# Design review of an antibody Fv against a killer toxin-like crystallin domain

This site asks a binder to cover aromatic and aliphatic side chains while satisfying the amides and charges of both signs that lie among them, mostly on loops. The target is a Streptomyces killer toxin-like beta/gamma crystallin domain-containing protein from Streptosporangiaceae, and the sequence may be one domain of it.

Target: MAAAALAVGAGVTVLPAAPAWAANSECTVQNFWTTCSTGNLSAVNGWIEVTTFESYIGNPLCDASEIRWKVVDATNGHVVGRGTGATNRWRISGLTNSYYGRLDNCPRMTIRIHNS

Starting Fv: VH: DVQLQESGPSLVKPSQTLSLTCSVTGDSITSNLWSWIRKFPGNRLEYMGYVNFSGKTLYNPSLKSRISITRDTSKNQYYLDLNSVTTEDTATYYCANGSLQYWGQGTLVTVSA VL: DIVLTQSPATLSVTPGNSVSLSCRASQSVSNDLHWYQQKSHESPRLLIKAASTLMSGIPSRFSGSGSGTDFTLSINSVETEDFGMYFCQQSYGDFATFGGGTKLEIK

Folding the sequences together gives this model.
């Protein structure tokens, strides 16, 4: 079940309280910067899903096809998933730990990770 | 650790092209955005433009007809060419990454007859 | 162009006192406003990104606040190493612009 998102990170406003079973974390890359990392999120249902998208229409610095993202196990530093381009709730299964998402390339792009 | 270093002539004659090189170490030129900035006498900073990781450029409109920023990925370098210079182009020129966190030491270029 | 107006142009302070430097944008830049220090014969040094995020290695006496059009850099208990030029820079638009700077000098 998708629920209201909680966003945590530099420059991100914390949204109103969501149900305890609904959790996400996101970051948006500052203009002229290339990277951001989300907060950590426990894979409480055995998976993490990834959403990436363009936060600024008409971005002159890159387009959504150039997004490079990864999900990293915060407990050991292993990359458990990676991809390119915009995606919507791409599921990574078989997970038991705490994870963060990261963008590596594109200003004004957002990564959101979900555990529910 | 990312390091940038500018190189090129310190004196250029009016109407000629000012050409500078930025050598980058500690990062691949294709993994970031790369900028040129200049500081005029009197401490005014001007952002000149960038080249991004895919080779696209964006230039300050005030320089658009005169400026070219290019790169050579095999040498891990990027370049500034500024055409038709005048004495008003005398400045310290800096290379920097896109977020302007990492800067070169700067090189003073004087435009004089 | 997004114009950044810094005030005052020169600020004289006795070491140990606290100061605030102002940067005003001609239009909203959200939190895409950054602060730099530049000492004589050195390159600019990024102090604060995104209005309020202190960069690693910058002393905690520096802090930033504001959003939209009005931004402040604060230095609590100024030290002699803090004297020099301070610039704000916006990254909201398609290309960066800088403020005219504030010179922080010993009183």

All structures and effects on binding here are a prediction model's estimates, not measurements. Binder residues carry H: for the heavy chain or L: for the light, and target residues have no prefix. Numbering is sequential along each chain, not an antibody scheme. Each variant is built on and compared with the template, the best design so far.

Variant 1. The swaps are F to L at position H:53 in CDR-H2 and K to R at framework position L:49. The phenylalanine rests against C62, E66, N105 and C106, and the lysine against W33. The predicted effect on binding is neutral, and the template stays. The leucine keeps only N105, while the arginine keeps W33 and adds a hydrogen bond to Q30. Either the ring's contacts are worth little or the swaps offset each other.

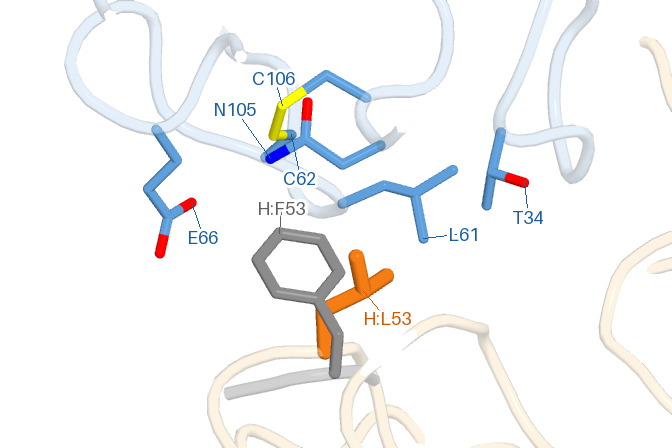
F to L at H:53 near C62, E66, N105 and C106, with the old side chain gray, the new one orange and target residues blue. In every panel, a dashed line is a polar contact in that particular model; only those that persist from model to model count as bonds in the text.

Variant 2. The swap is K to Q at position L:49, where lysine lies against W33. Predicted affinity is essentially unchanged, so the template stands. Glutamine also meets W33, although H:L33 loses P107 and H:S54 loses its hydrogen bond to E66. Contact with this tryptophan apparently needs no positive charge.

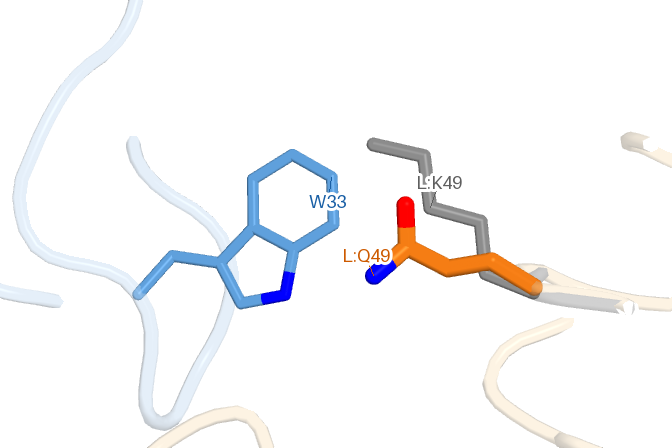
K to Q at L:49 beside W33, with the old binder laid onto the new pose.

Variant 3. The swaps are T to S at position L:53 in CDR-L2 and G to D at position L:93 in CDR-L3. The threonine has no stable target contact, and the glycine backbone hydrogen-bonds to N31. With these swaps, binding is expected to stay put, and neither is kept. The serine finds no partner, and the aspartate retains the N31 bond, presumably because that needs only the main chain.

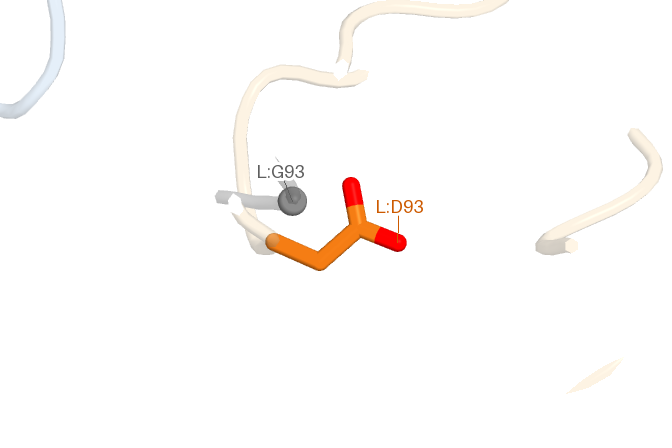
G to D at L:93, with no target residue close enough to draw.

Variant 4. The swaps are L to N at position H:58 in CDR-H2 and A to Q at position L:96 in CDR-L3. The leucine has no lasting contact, and the alanine only grazes F32. The prediction is an improvement over the template, and both carry forward. L:Q96 packs against F32, while H:N58 remains unengaged. Elsewhere, H:N32 reaches T34 and H:F53 reaches P107. Better coverage of F32 is a plausible cause, though neither swap is tested alone.

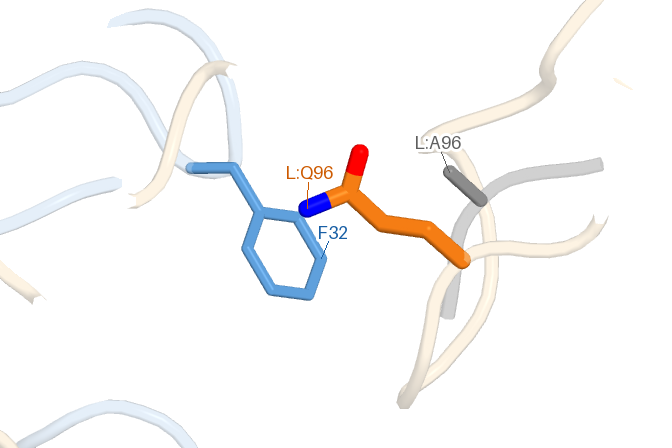
A to Q at L:96 beside F32.

Variant 5. The swap is Q to F at position L:96, replacing the glutamine that meets F32. The predicted effect is strongly detrimental, and glutamine stays. No reliable bound pose emerges, so contacts cannot explain the result. A rigid ring may simply not fit beside F32.

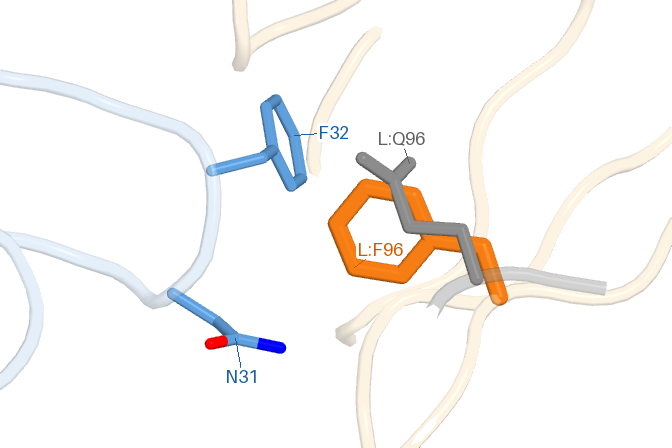
Q to F at L:96 near N31 and F32.

Variant 6. The swaps are S to A at position H:99 in CDR-H3 and H to Y at position L:34 in CDR-L1. The serine bonds backbone to backbone with F32 and touches W33, while the histidine skims Q30. Predicted affinity improves, and both join the template. Alanine preserves the serine's contacts, and tyrosine both packs against and hydrogen-bonds to W33. L:N31 gains a bond to Q30, while H:N32 loses T34, L:G93 loses N31 and L:D94 loses P60. Fuller engagement of W33 may explain the gain, but credit belongs to the pair.

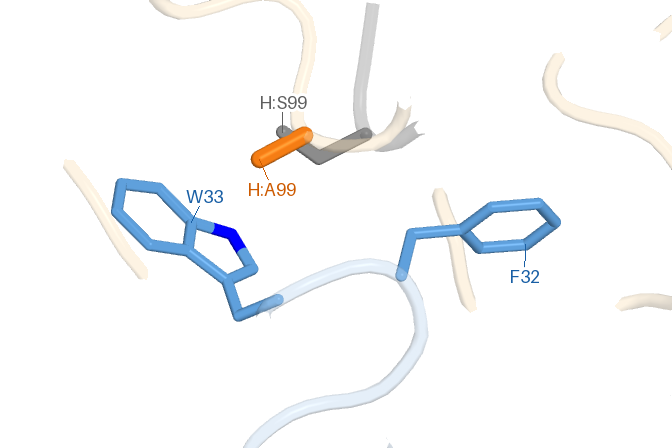
S to A at H:99 beside F32 and W33.

Variant 7. The swap is Y to M at position H:50 in CDR-H2, where tyrosine contacts F32 and L61. With this swap, modelled binding goes up, and methionine is kept. It touches L61, while framework H:Y47 now meets F32. H:L33 trades L61 for T34, H:S54 bonds to E66, and H:F53 loses P107. A flexible nonpolar chain probably fits this hydrophobic patch better than the phenol ring.

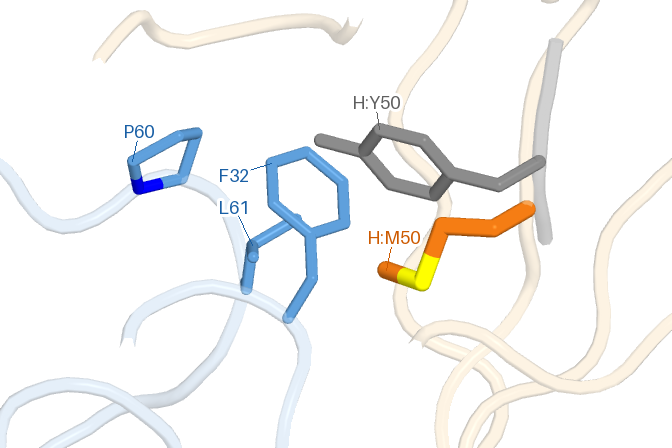
Y to M at H:50 near F32, P60 and L61.

Variant 8. The swaps are F to S at position H:53 and K to Q at position L:49. The phenylalanine lies against E66 and N105, and the lysine against W33. Computed affinity shows an improvement over the template, and both carry forward. Serine only brushes R68 and N105, and glutamine keeps W33. The H:T30 backbone now bonds to R68, H:N52 bonds to E66, and H:S54 packs against E66. Removing the ring may let these polar groups approach. The L:49 swap is neutral alone, which supports that reading, though on an earlier template.

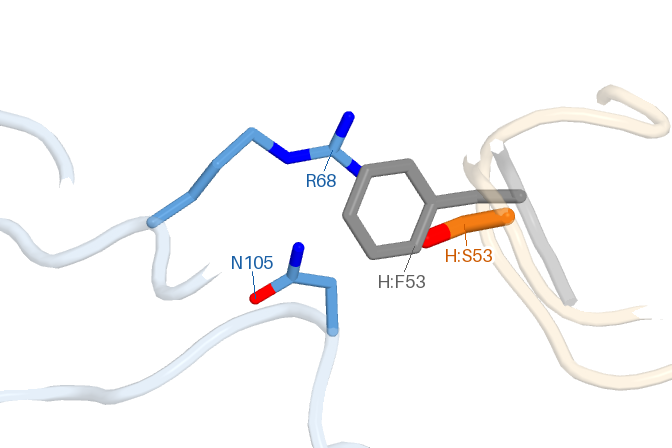
F to S at H:53 near R68 and N105, with the old binder laid onto the new pose.

Variant 9. The swap is A to W at position H:99, where alanine bonds to the F32 backbone and touches W33. The predicted effect is severely detrimental, and alanine stays. Tryptophan keeps those contacts and adds packing with F32, while L:G93 and L:D94 engage R108. However, H:T30 loses R68, H:Q101 loses W33 and L:Y34 loses its bond to Q30. The bulk probably displaces the surrounding interface.

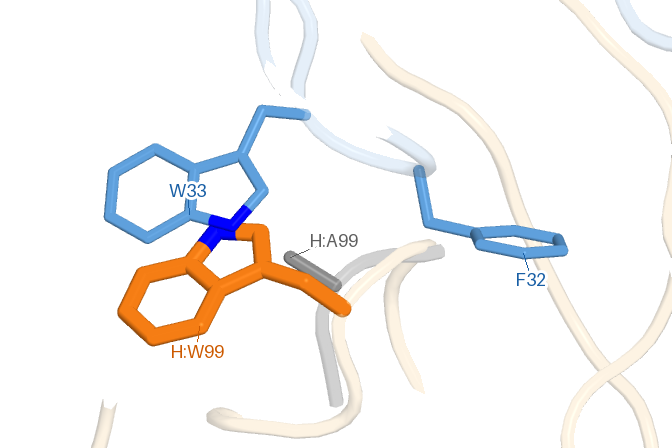
A to W at H:99 beside F32 and W33.

Variant 10. The swap is S to W at position L:91 in CDR-L3, whose backbone hydrogen-bonds to N31. Predicted affinity is greatly reduced, and serine stays. The modelled pose is too uncertain to assign contacts. Lack of room for an indole is one possible cause.

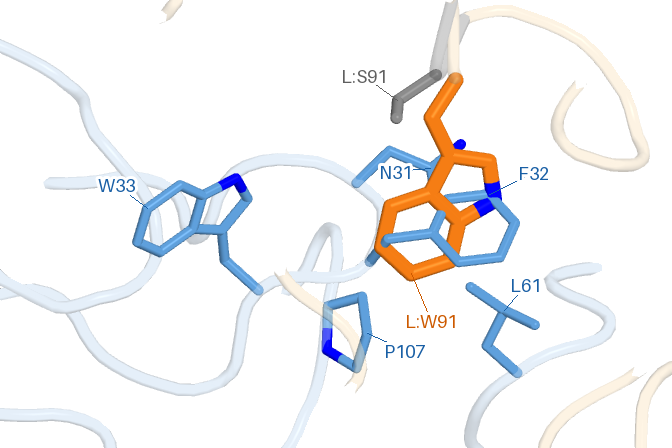
S to W at L:91 near N31, F32 and W33, with the variant laid onto the template's pose.

Variant 11. The swap is Y to R at position L:34, where tyrosine hydrogen-bonds to Q30 and W33 and lies against the latter. With arginine here, expected binding goes down, so tyrosine stays. Arginine scarcely reaches W33, and L:Q49 loses it too. A new salt bridge from L:D94 to R108 apparently cannot make up for uncovering the tryptophan.

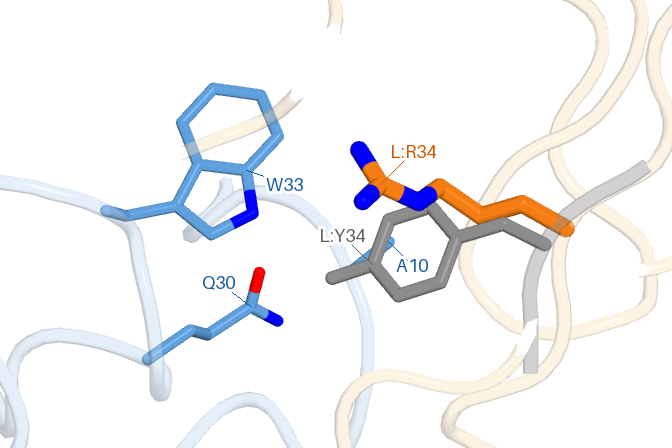
Y to R at L:34 near Q30 and W33.

Variant 12. The swaps are A to L at position H:99 and D to T at position L:32 in CDR-L1. The alanine holds the F32 backbone and touches W33, while the aspartate grazes Q30. The prediction is a steep decline from the template, and both are dropped. Leucine keeps W33 but loses the backbone bond, and threonine has no stable contact. H:Q101 loses W33, L:Y34 loses its W33 hydrogen bond and H:L33 loses T34, although L:G93 and L:D94 gain R108. The resemblance to variant 9 suggests crowding at H:99, but L:32 may contribute.

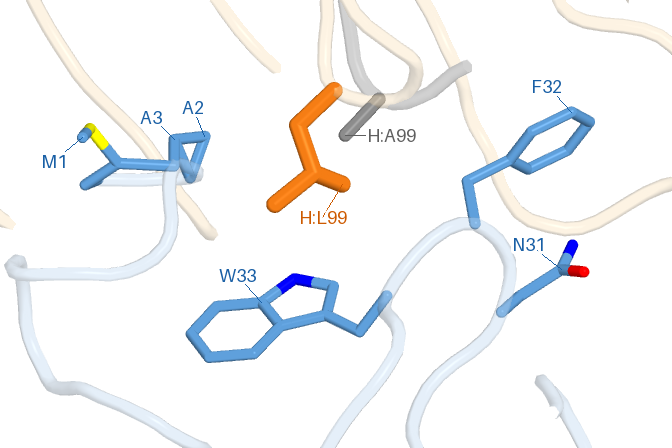
A to L at H:99 near N31, F32 and W33.

Variant 13. The swaps are T to I at position H:30 in CDR-H1 and Y to D at position L:92 in CDR-L3. Their backbones hydrogen-bond to R68 and R108, respectively. The computed effect is neutral, and neither is kept. Both bonds survive, and the aspartate adds a salt bridge to R108. The cost of stripping water from those charges may cancel their attraction.

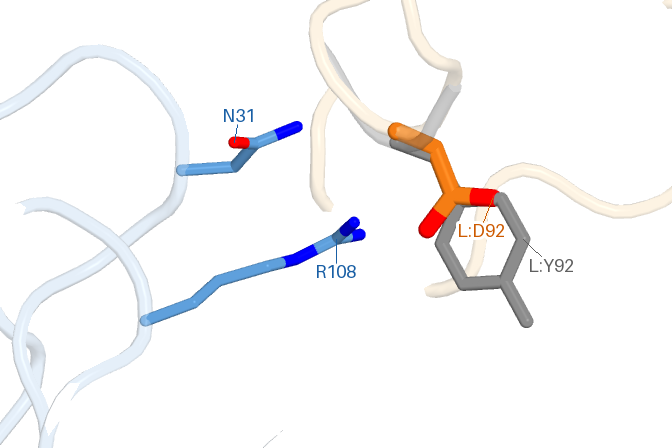
Y to D at L:92 near N31 and R108.

Variant 14. The swaps are T to S at position H:57 in CDR-H2, and D to Y at position L:94 and F to T at position L:95 in CDR-L3. The aspartate bonds to Y56 and touches P60, while H:T57 skims P60 and L:F95 skims F32. Predicted affinity improves, and all three enter the template. L:Y94 spreads across N31, N59, P60, L61 and R108 and hydrogen-bonds to R108. The other new residues make no stable contact. H:N58 gains P60 and L:D32 forms a salt bridge with R108, while H:K56 loses its bond to the N59 backbone. The tyrosine's broad packing is the likeliest cause, though it is not isolated.

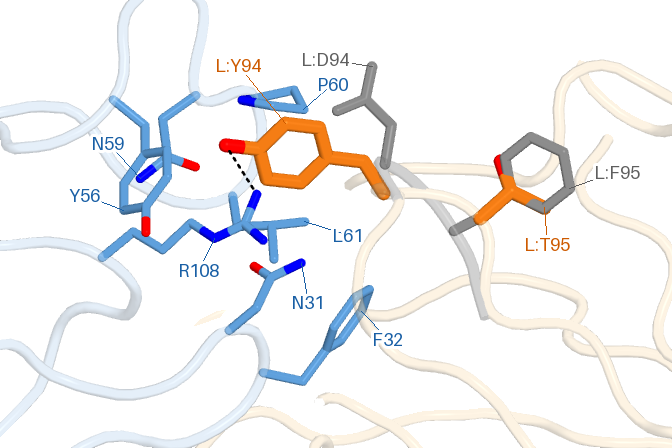
D to Y at L:94 and F to T at L:95 near N31, F32, Y56, P60 and R108.

Variant 15. The swaps are S to W at position H:31 and N to Y at position H:32, both in CDR-H1. Both old residues lightly touch T34, and the serine also brushes R68 and D104. With these swaps, predicted binding goes down, and the template stands. Tryptophan meets D104 and bonds to T34 through its backbone, tyrosine only grazes T34, and H:L33 gains L61. These added contacts do not explain the decline.

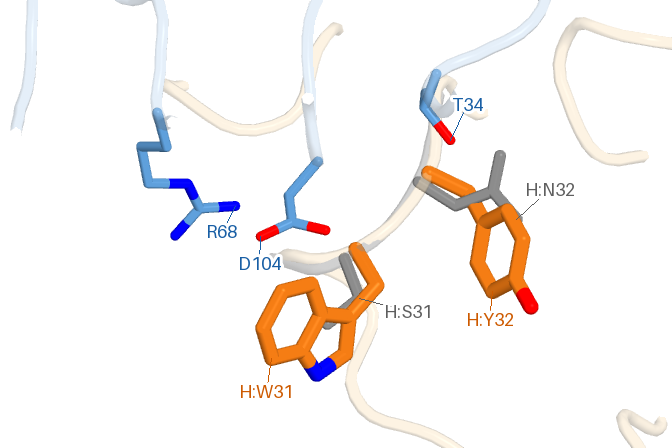
S to W at H:31 and N to Y at H:32 near T34, R68 and D104.

Variant 16. The swaps are S to K at position H:54 and K to H at position H:56 in CDR-H2, with G to Q at position L:93. The serine bonds to and packs against E66, the old lysine forms salt bridges with D63 and E66, and the glycine backbone bonds to N31. Modelled affinity shows a large decline from the template, and none is kept. H:K54 still touches E66, but all those polar bonds disappear, while H:L33 gains L61 and L:S91 gains F32. The broken polar network probably matters, though no single swap can be blamed.

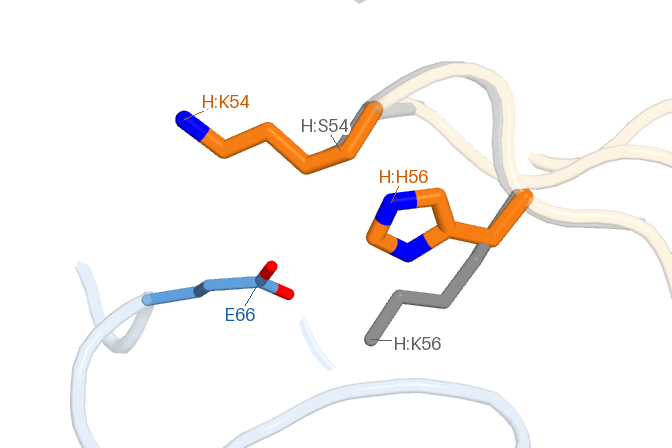
S to K at H:54 and K to H at H:56 beside E66, with the old binder laid onto the new pose.

Variant 17. The swaps are K to R at position H:56 and Y to D at position L:94. The lysine pairs with D63 and E66, and the tyrosine spans N31, N59, P60, L61 and R108. The predicted effect is neutral, and the template stays. Arginine pairs only with E66, and aspartate touches only P60. H:S54 loses its E66 bond, H:N58 loses P60 and L:D32 loses R108. The contacts do not explain why so much loss is tolerated, which cautions against calling L:Y94 essential.

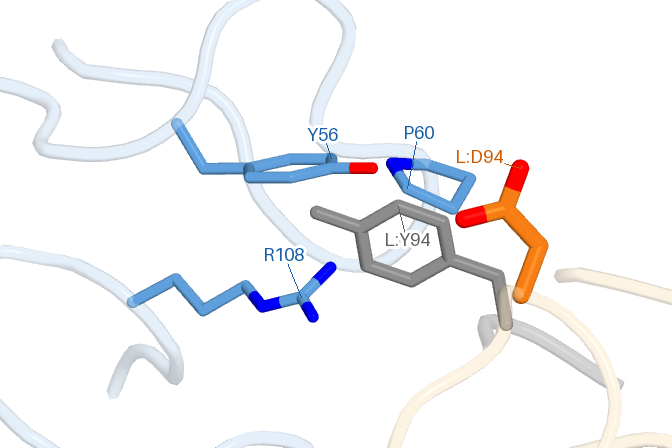
Y to D at L:94 near Y56, P60 and R108, with the old binder laid onto the new pose.

The best design is variant 14, which also carries the swaps of variants 4, 6, 7 and 8. It is predicted to bind far better than the start, and its interface is modelled with confidence.

Final Fv: VH: DVQLQESGPSLVKPSQTLSLTCSVTGDSITSNLWSWIRKFPGNRLEYMGMVNSSGKSNYNPSLKSRISITRDTSKNQYYLDLNSVTTEDTATYYCANGALQYWGQGTLVTVSA VL: DIVLTQSPATLSVTPGNSVSLSCRASQSVSNDLYWYQQKSHESPRLLIQAASTLMSGIPSRFSGSGSGTDFTLSINSVETEDFGMYFCQQSYGYTQTFGGGTKLEIK

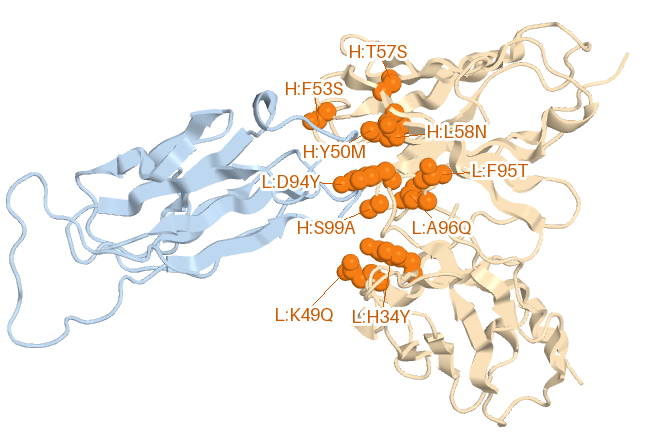
The final complex, with the target pale blue, the binder pale orange and side chains that differ from the start as orange spheres.

The predictions favor a binder that encloses the target's F32 and W33 without crowding them. H:99 should be small, like alanine, with its backbone bonded to F32. Tyrosine at L:34 covers W33 alongside H:Q101 and L:49, where lysine or glutamine serves. Glutamine at L:96 meets F32 with H:L33 and H:Y47, and flexible methionine at H:50 suits nearby L61.

Around that core, they favor compact polar residues from H:52 to H:54 near E66, and a positive side chain at H:56 facing D63 and E66. L:91 to L:93 hold N31 through the backbone. Tyrosine at L:94 covers P60 and its neighbors but appears replaceable.

The predictions argue against bulk at H:99, tryptophan at L:91, phenylalanine at L:96, arginine at L:34 and paired aromatics at H:31 and H:32. They also disfavor giving up the E66 and N31 bonds together, and an extra salt bridge to R108 is not expected to rescue a poor fit around W33.